Target, a bacterial acyl carrier protein associated with serine palmitoyltransferase: MHEYQIILQALNEILQPFVTRGQAVNEDTDLVADLGLDSLKVMKILESVEDRFDISIPLNVLPDVRTVKDFALQIQKLNEDG

Starting nanobody (VHH): QVQLQESGGGLVQAGGSLRLSCAASGTFDIIYYAGWYRQAPGKERELVASIRGFYRINYADSVKGRFTISRDNAKNTVYLQMNSLKPEDTAVYYCAVEILYLGPGLTIYSYWGQGTQVTVSS

In silico complex, binder last:
């Protein structure tokens, strides 16, 4: 399994508790607009990602994160740098 | 805009305790990062304690076991409990936060408080 696909699978697992049952989630899904997340849920997701991958997400990159794919790519970049 | 109000500083004898508070007010969604920093005369500002998210806490080695950072999300307030204070803890203490805003995407802004003086006497 490619590193990106491993990251994407882990990210999807982290997202599942916050997704409405039966709602489709794919790489193009917008984290805020499509999933209807509030700020508390976003904070929980960010914390879970940082714990799962043992990273600290630079908060200045978050505006570039719109979709599930965007997030997975940022995680991949942070893992490669770290 | 967000305003930060620090309180709880003052003069205390060595061995004593103080609790600093940093209350955030204004229009915002959630505090994601909060840190307490201090600057003694003639020294650079240094991190004392931080909390990232709900549980990711970090302390400077010089305060471990004596200071505790916590947060109250309902009040948008961050605390620093300072126990077993020493004269070398004397400094201006600053609260800093990074606030997450939800819009079409995710936006982060940083804010600093004005500082509160802590003086620990022998």

The site was mostly helical. Target residues Val32, Leu40, Val42, Met43, Leu46, Leu59 and Leu62 offered hydrophobic surface, with acidic Glu47, Glu50 and Asp51 to one side. The nanobody's CDR1 lay over Ser39 and Met43, CDR2 faced the acidic stretch, and CDR3 covered Val42, Leu59 and Leu62. Numbering is sequential along each chain rather than by an antibody scheme, and every substitution is in the nanobody. All structures and binding effects here were computed, and none was measured.

The first variant put histidine in place of Tyr55, a CDR2 residue that lay against target Glu47 and hydrogen-bonded to it through its backbone. Predicted affinity was essentially unchanged, so the starting sequence remained the working design. Histidine kept both interactions, suggesting that they did not require tyrosine.

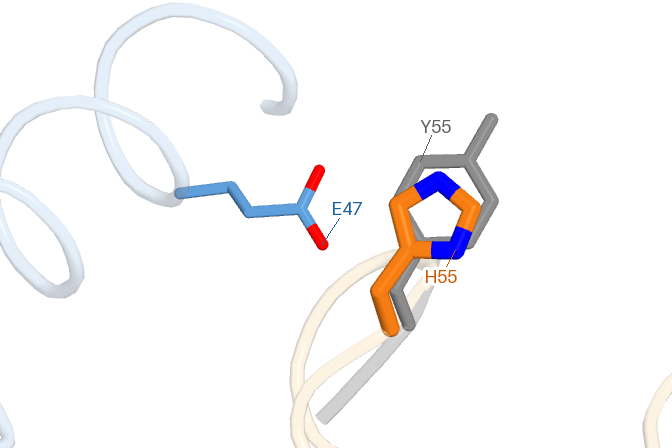
Histidine in place of Tyr55 near target Glu47, with the old side chain gray, the new one orange and target residues blue. In every panel, a dashed line is a polar contact in that particular model; the description keeps to bonds found in a majority of the models.

Next came threonine in place of Gly53, which grazed target Met43 and Glu47, and tyrosine in place of Leu102, which rested on target Asp38, Ser39 and Val42. The pair ranked worse and was dropped. No reliable pose emerged, so crowding by either larger side chain is only a guess.

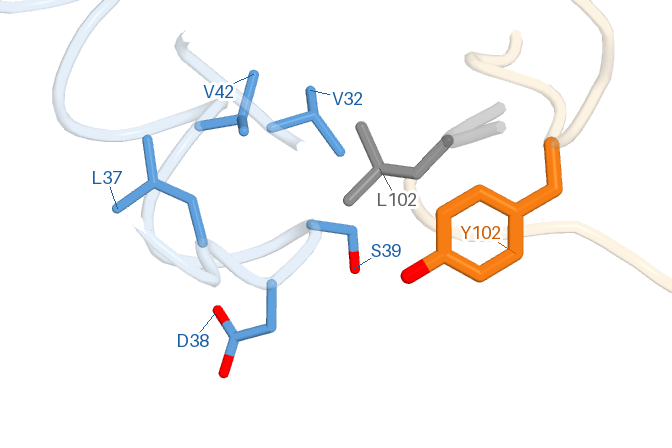
Tyrosine in place of Leu102, overlaid on the earlier design's pose, near target Asp38, Ser39 and Val42.

In CDR3, glycine in place of Pro104 was paired with isoleucine in place of Leu106. The proline's backbone hydrogen-bonded to target Arg66, and the leucine touched target Val32, Val42 and Leu62. This variant scored level with the working design and was not kept. The backbone bond survived, while Ile106 reached only Leu62 and nanobody Leu100 left Val42, at no evident net cost.

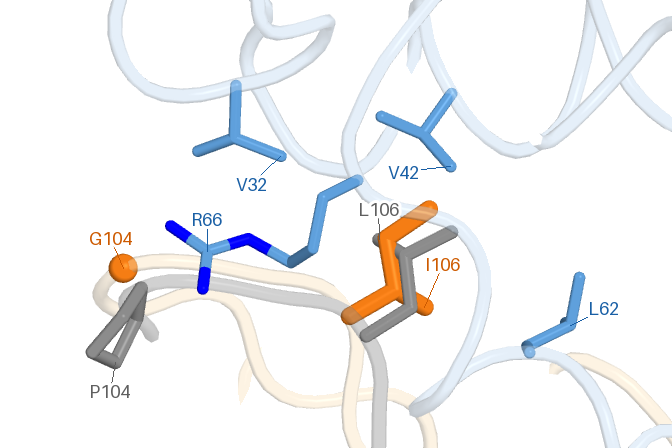
Isoleucine in place of Leu106 and glycine in place of Pro104, with target Val32, Val42, Leu62 and Arg66.

Isoleucine in place of Leu106, on that same hydrophobic patch, was then combined with phenylalanine in place of Glu98, which sat against target Leu59. Predicted affinity rose, and both entered the working design. Phe98 stayed on Leu59, Ile106 touched Val42 and Leu62, and nanobody Tyr55 gained a hydrogen bond to target Asp51. An aromatic ring plausibly suited Leu59 better than a carboxylate, though neither substitution was tested alone.

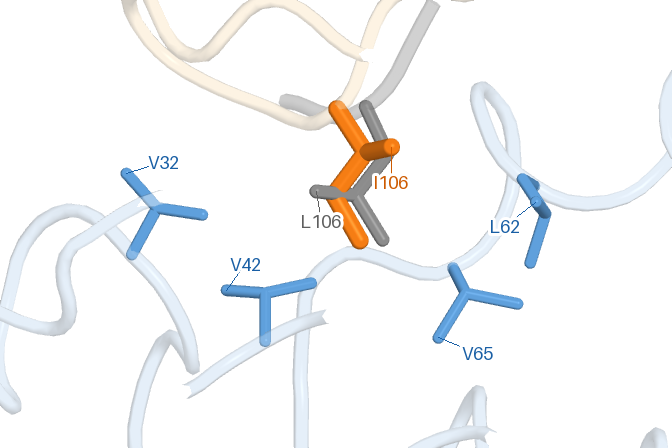
Isoleucine in place of Leu106 among target Val32, Val42, Leu62 and Val65.

Another variant had asparagine in place of Gly53, histidine in place of Tyr55 and methionine in place of Ile108. The glycine skimmed target Met43 and Glu47, the tyrosine engaged Glu47 and Asp51, and the isoleucine covered Leu59 and Leu62. The combination was computed to be unfavorable and was set aside. Asn53 hydrogen-bonded to target Glu50, but His55 lost Asp51 and Met108 lost Leu59, which may have outweighed the new bond.

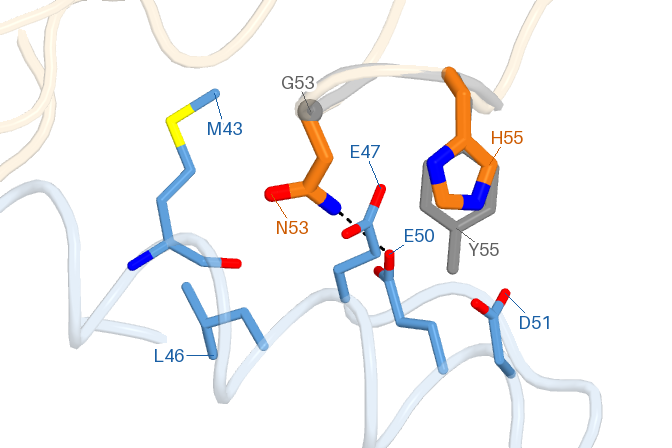
Histidine in place of Tyr55 and asparagine in place of Gly53, near target Met43, Glu47, Glu50 and Asp51.

CDR3 then received valine in place of Leu102, arginine in place of Gly105 and methionine in place of Ile108. The leucine contacted target Val32, Asp38, Ser39 and Val42, the glycine brushed Val32 and Arg66, and the isoleucine lay on Leu59 and Leu62. This set was expected to enhance affinity and was carried forward whole. Val102 and Met108 preserved their predecessors' contacts. Arg105 hydrogen-bonded to the backbone of target Pro63 and leaned on Arg66, despite the like charge. In CDR1, Tyr32 gained hydrogen bonds to target Glu50 and the Glu47 backbone. The added bonds may explain the gain, but no single substitution can be credited.

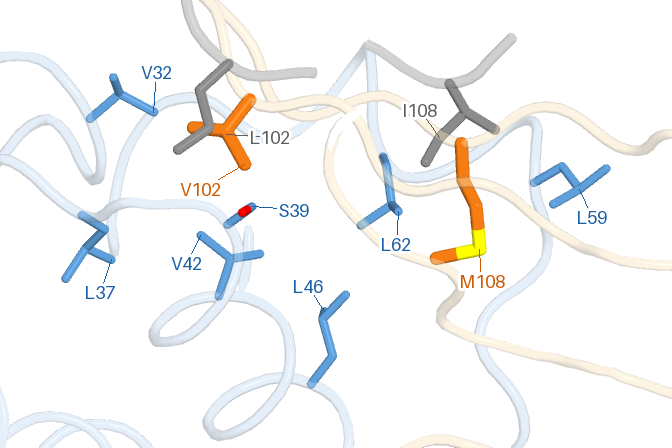
Valine in place of Leu102 and methionine in place of Ile108, with target Val32, Ser39, Val42, Leu59 and Leu62.

Tyrosine went in place of both Gly53, beside target Met43 and Glu47, and Phe54, whose ring spanned target Leu40, Met43 and Lys44. The variant ranked far worse and was discarded. Tyr53 settled on Leu40 and Met43, Tyr54 shifted toward Glu47, and nanobody Tyr32 lost its hold on Glu47. The extra bulk may have disturbed how CDR1 and CDR2 shared this helix.

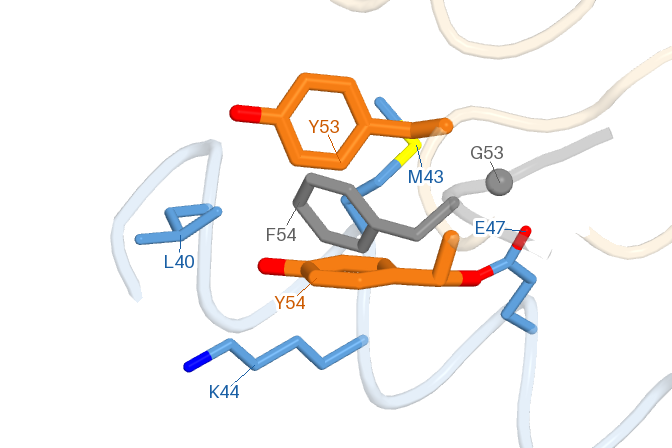
Tyrosines in place of Phe54 and Gly53, against target Leu40, Met43, Lys44 and Glu47.

The next variant combined serine in place of Arg52, tryptophan in place of Phe54 and alanine in place of Ser110. The arginine formed a salt bridge with target Glu50, the phenylalanine covered Leu40, Met43 and Lys44, and Ser110 hardly reached Leu59. Predicted affinity held steady, and nothing was adopted. Ser52 hydrogen-bonded to target Glu47, Trp54 packed only on Lys44, and Ala110 stayed peripheral. New bonds, including one from nanobody Tyr55 to target Asp51, perhaps offset the lost salt bridge.

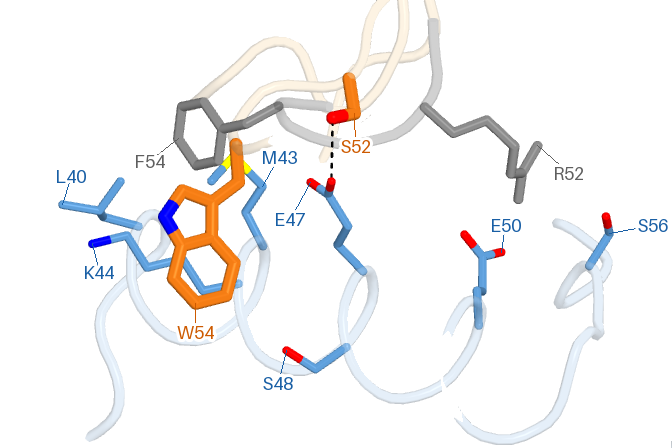
Tryptophan in place of Phe54 and serine in place of Arg52, near target Lys44, Glu47 and Glu50.

Tryptophan in place of Phe54, over target Leu40, Met43 and Lys44, was also tried with asparagine in place of Gly53 and serine in place of Pro104. Those two had only glancing contacts, the glycine with target Met43 and Glu47 and the proline with Val32. Predicted affinity fell sharply, and the working design stood. Asn53 again bonded to target Glu50, but Trp54 lost the backbone bond to Glu47, and nanobody Tyr32 left Met43 and Glu47. Since tryptophan had been tolerated in other company, suspicion fell on its partners or on the combination.

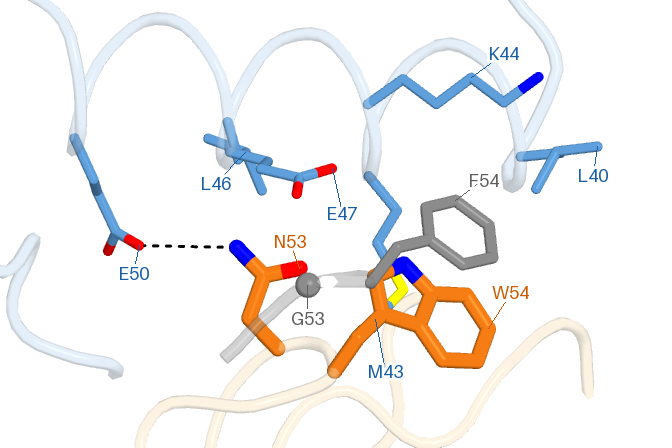
Tryptophan in place of Phe54 and asparagine in place of Gly53, near target Met43, Glu47 and Glu50.

Tyrosine in place of Thr107 changed a CDR3 residue resting on target Pro63. It ranked about the same and was not retained. The ring also rested on Pro63, apparently adding nothing useful.

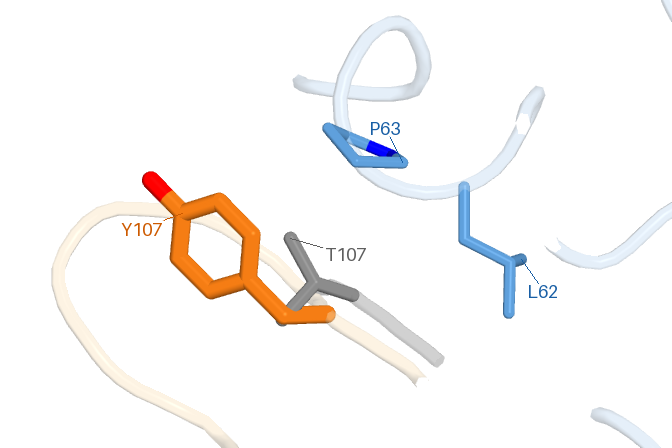
Tyrosine in place of Thr107 beside target Leu62 and Pro63.

Glycine in place of Pro104, now only marginally touching target Val32, was tested alone. It scored below the working design and was left out. The local contact was unchanged, but nanobody Tyr32 lost its contacts with target Glu47. Added loop flexibility could be responsible, although the same substitution had been neutral alongside Ile106 in the starting background.

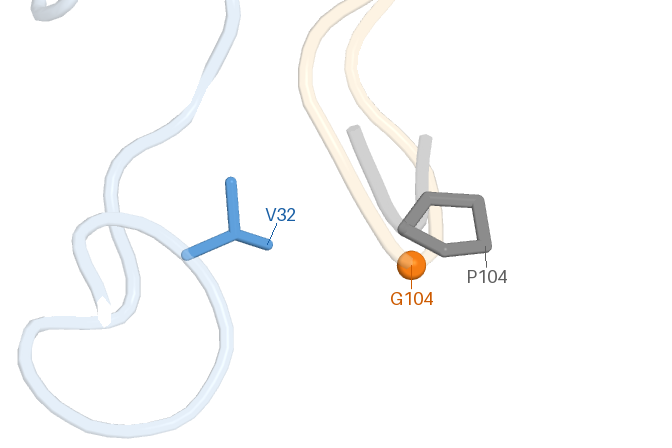
Glycine in place of Pro104 near target Val32.

Glutamate in place of Pro104 followed, at the same fringe of target Val32. The effect was computed to be neutral, and proline stayed. Glu104 was just as peripheral and formed no salt bridge with target Arg66. The position evidently did not need proline's ring as such.

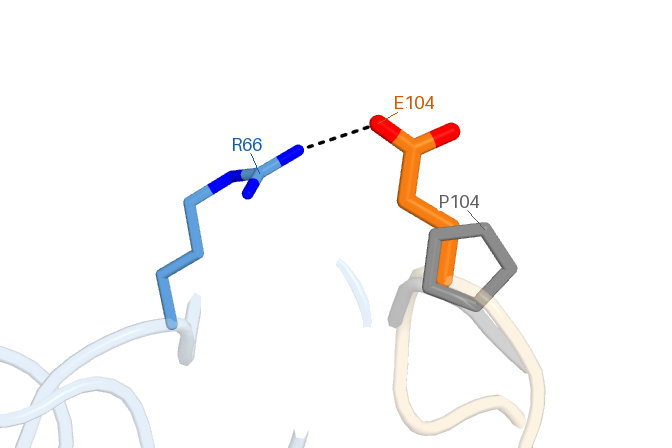
Glutamate in place of Pro104, shown with target Arg66.

One variant spanned all three CDRs, with histidine in place of Ile30, lysine in place of Arg52 and tyrosine in place of Ile106. Ile30 touched target Ser39 and Met43, Arg52 paired with Glu50, and Ile106 nestled against Val32, Val42 and Leu62. It was expected to reduce affinity greatly and went no further. Lys52 kept the salt bridge and Tyr106 extended to target Leu31, but His30 traded Ser39 and Met43 for Leu40, and nanobody Tyr32 left Glu47. Poorer CDR1 packing or excess bulk at 106 could each have contributed.

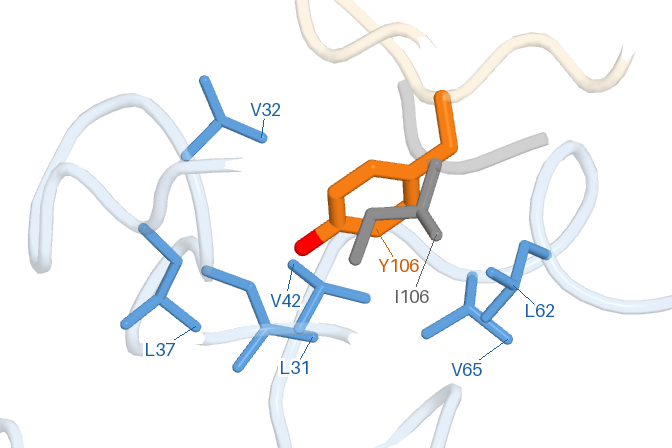
Tyrosine in place of Ile106 among target Leu31, Val32, Val42 and Leu62.

Asparagine in place of both Gly53 and Arg56 came with methionine in place of Phe98. The glycine bordered target Met43 and Glu47, the arginine lay along Glu47 and formed salt bridges with Glu50, Asp51 and Asp54, and the phenylalanine touched Leu59. This variant scored far below the working design and was rejected. Met98 kept Leu59, Asn53 pressed onto Met43 and Glu47, and Asn56 scarcely reached the target. Nanobody Tyr32 again lost Glu47. Filling position 53 or vacating the surface under 56 may have been costly.

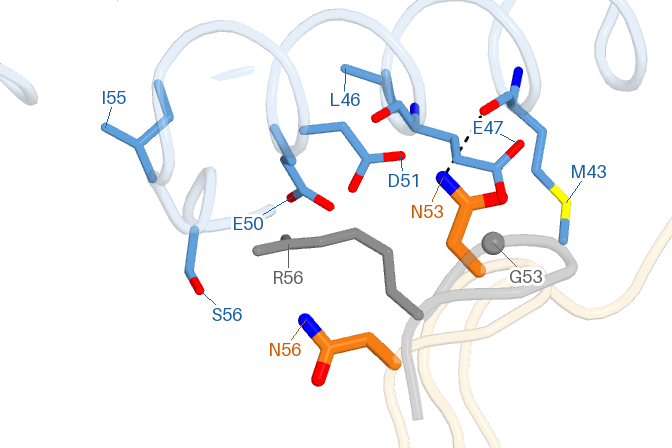
Asparagines in place of Arg56 and Gly53, near target Met43, Glu47, Glu50, Asp51 and Ser56.

Serine in place of Ile30, which lay on target Ser39 and Met43, was paired with asparagine in place of Gly103, which skirted Val32. The pair was computed to be strongly unfavorable and was dropped. Ser30 made only faint contact, Asn103 made no consistent contact, and nanobody Tyr32 slipped off target Glu47. Lost hydrophobic packing is a plausible cause, as is replacing a glycine that may have helped CDR3 turn.

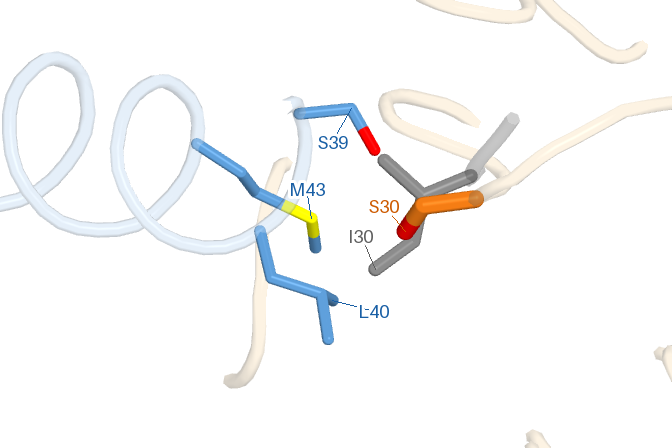
Serine in place of Ile30 near target Ser39, Leu40 and Met43.

Methionine in place of Leu100 and phenylalanine in place of Ile106 altered neighboring contacts, the leucine's with target Val42, Met43 and Leu46 and the isoleucine's with Val32, Val42 and Leu62. Predicted affinity dropped steeply, and neither was kept. The model gave no trustworthy pose, so contacts could not explain the result, though both variants with an aromatic residue at 106 had now fared badly.

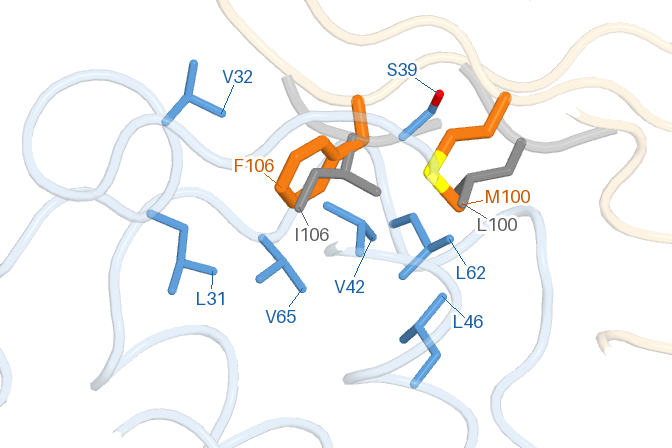
Phenylalanine in place of Ile106 and methionine in place of Leu100, with target Val32, Val42, Leu46 and Leu62.

Isoleucine in place of Phe54 singled out the residue covering target Leu40, Met43 and Lys44. It ranked worse, so phenylalanine remained. Ile54 kept the backbone bond to target Glu47 and touched Met43 and Glu47, but missed Leu40 and Lys44. The smaller branched side chain probably could not match the ring's reach.

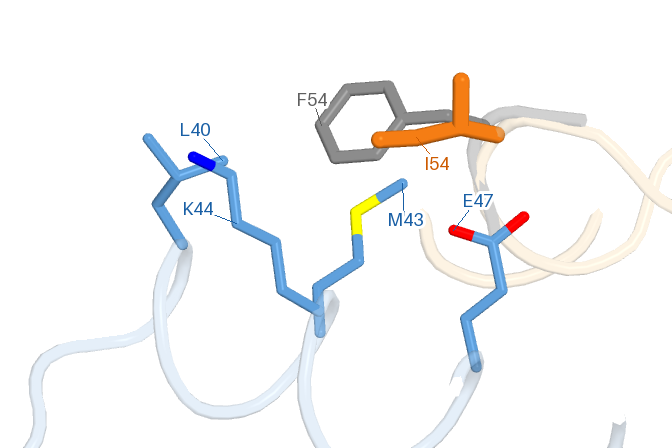
Isoleucine in place of Phe54, with target Leu40, Met43, Lys44 and Glu47.

Valine in place of Phe54, on that same surface, was combined with leucine in place of Phe98, on target Leu59, and methionine in place of Pro104, at the edge of Val32. The variant was expected to reduce affinity and was not adopted. Leu98 and Met104 kept the old contacts, whereas Val54 retained only the backbone bond to target Glu47. That fitted the isoleucine result, without isolating the cause.

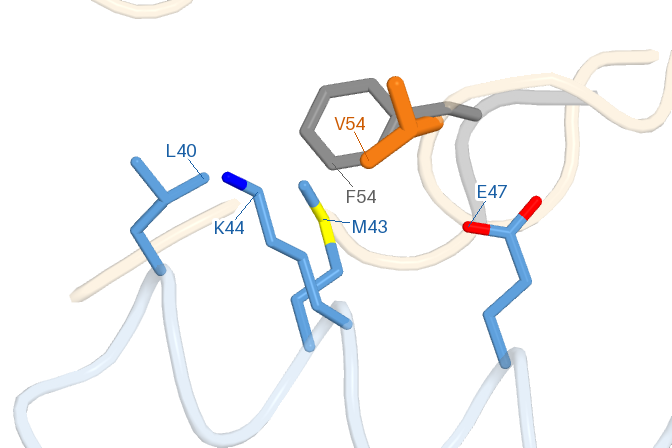
Valine in place of Phe54, with target Leu40, Met43, Lys44 and Glu47.

Leucine in place of Arg56 changed the residue that lay across target Glu47, Glu50 and Asp51, made salt bridges with Glu50, Asp51 and Asp54, and hydrogen-bonded to the Ile55 backbone. Predicted affinity rose, and leucine joined the working design. Leu56 still packed against Glu47, Glu50 and Asp51, while nanobody Arg52 took over the bond to Ile55 and kept its salt bridge. Exposed salt bridges often yield little once desolvation and side-chain ordering are paid for, so covering this surface may have mattered more than charge. That would also fit the poor showing of the variant with Asn56, which hardly covered it.

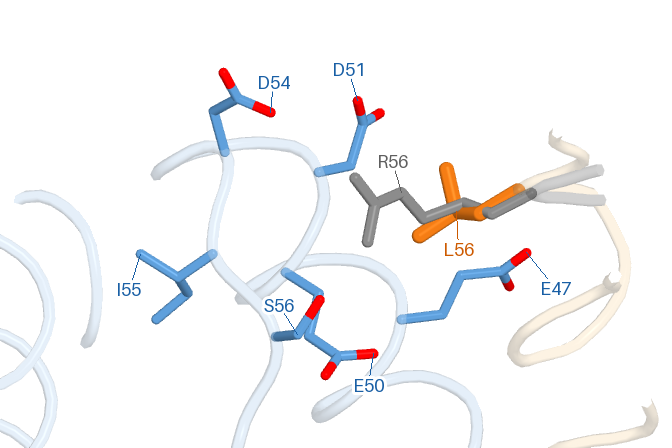
Leucine in place of Arg56, near target Glu47, Glu50, Asp51, Asp54 and Ile55.

That variant was the best overall, carrying Leu56, Phe98, Val102, Arg105, Ile106 and Met108. It ranked far better than the start, with a moderately confident predicted interface.

Final sequence: QVQLQESGGGLVQAGGSLRLSCAASGTFDIIYYAGWYRQAPGKERELVASIRGFYLINYADSVKGRFTISRDNAKNTVYLQMNSLKPEDTAVYYCAVFILYVGPRITMYSYWGQGTQVTVSS

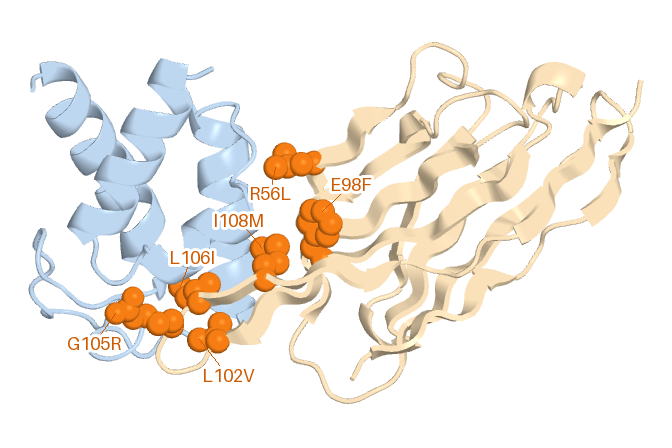
The final complex, with the target pale blue, the nanobody pale orange and side chains that differ from the start as orange spheres.

The predictions favored a largely hydrophobic CDR3, with aliphatic side chains at nanobody positions 100, 102, 106 and 108 covering target Val32, Val42, Leu46, Leu59 and Leu62, and phenylalanine at 98 against Leu59. Arginine at 105, bonding to the target's Pro63 backbone, belonged to the favored set. Over target Leu40, Met43 and Lys44, nanobody Phe54 was preferred to smaller branched residues, with hydrophobic Ile30 alongside. At the acidic stretch, the favored arrangement had nanobody Tyr32 hydrogen-bonding to target Glu47 and Glu50, Arg52 pairing with Glu50, and leucine rather than another arginine at 56. Nanobody positions 55 and 107 tolerated the single alternatives tried, and 104 accepted glutamate.

The predictions argued against glycine at 104 in the improved design and against changes that pulled nanobody Tyr32 off target Glu47. They also discouraged any side chain at 53, aromatics at 106 and polar residues at 30, although those warnings came only from variants with several substitutions.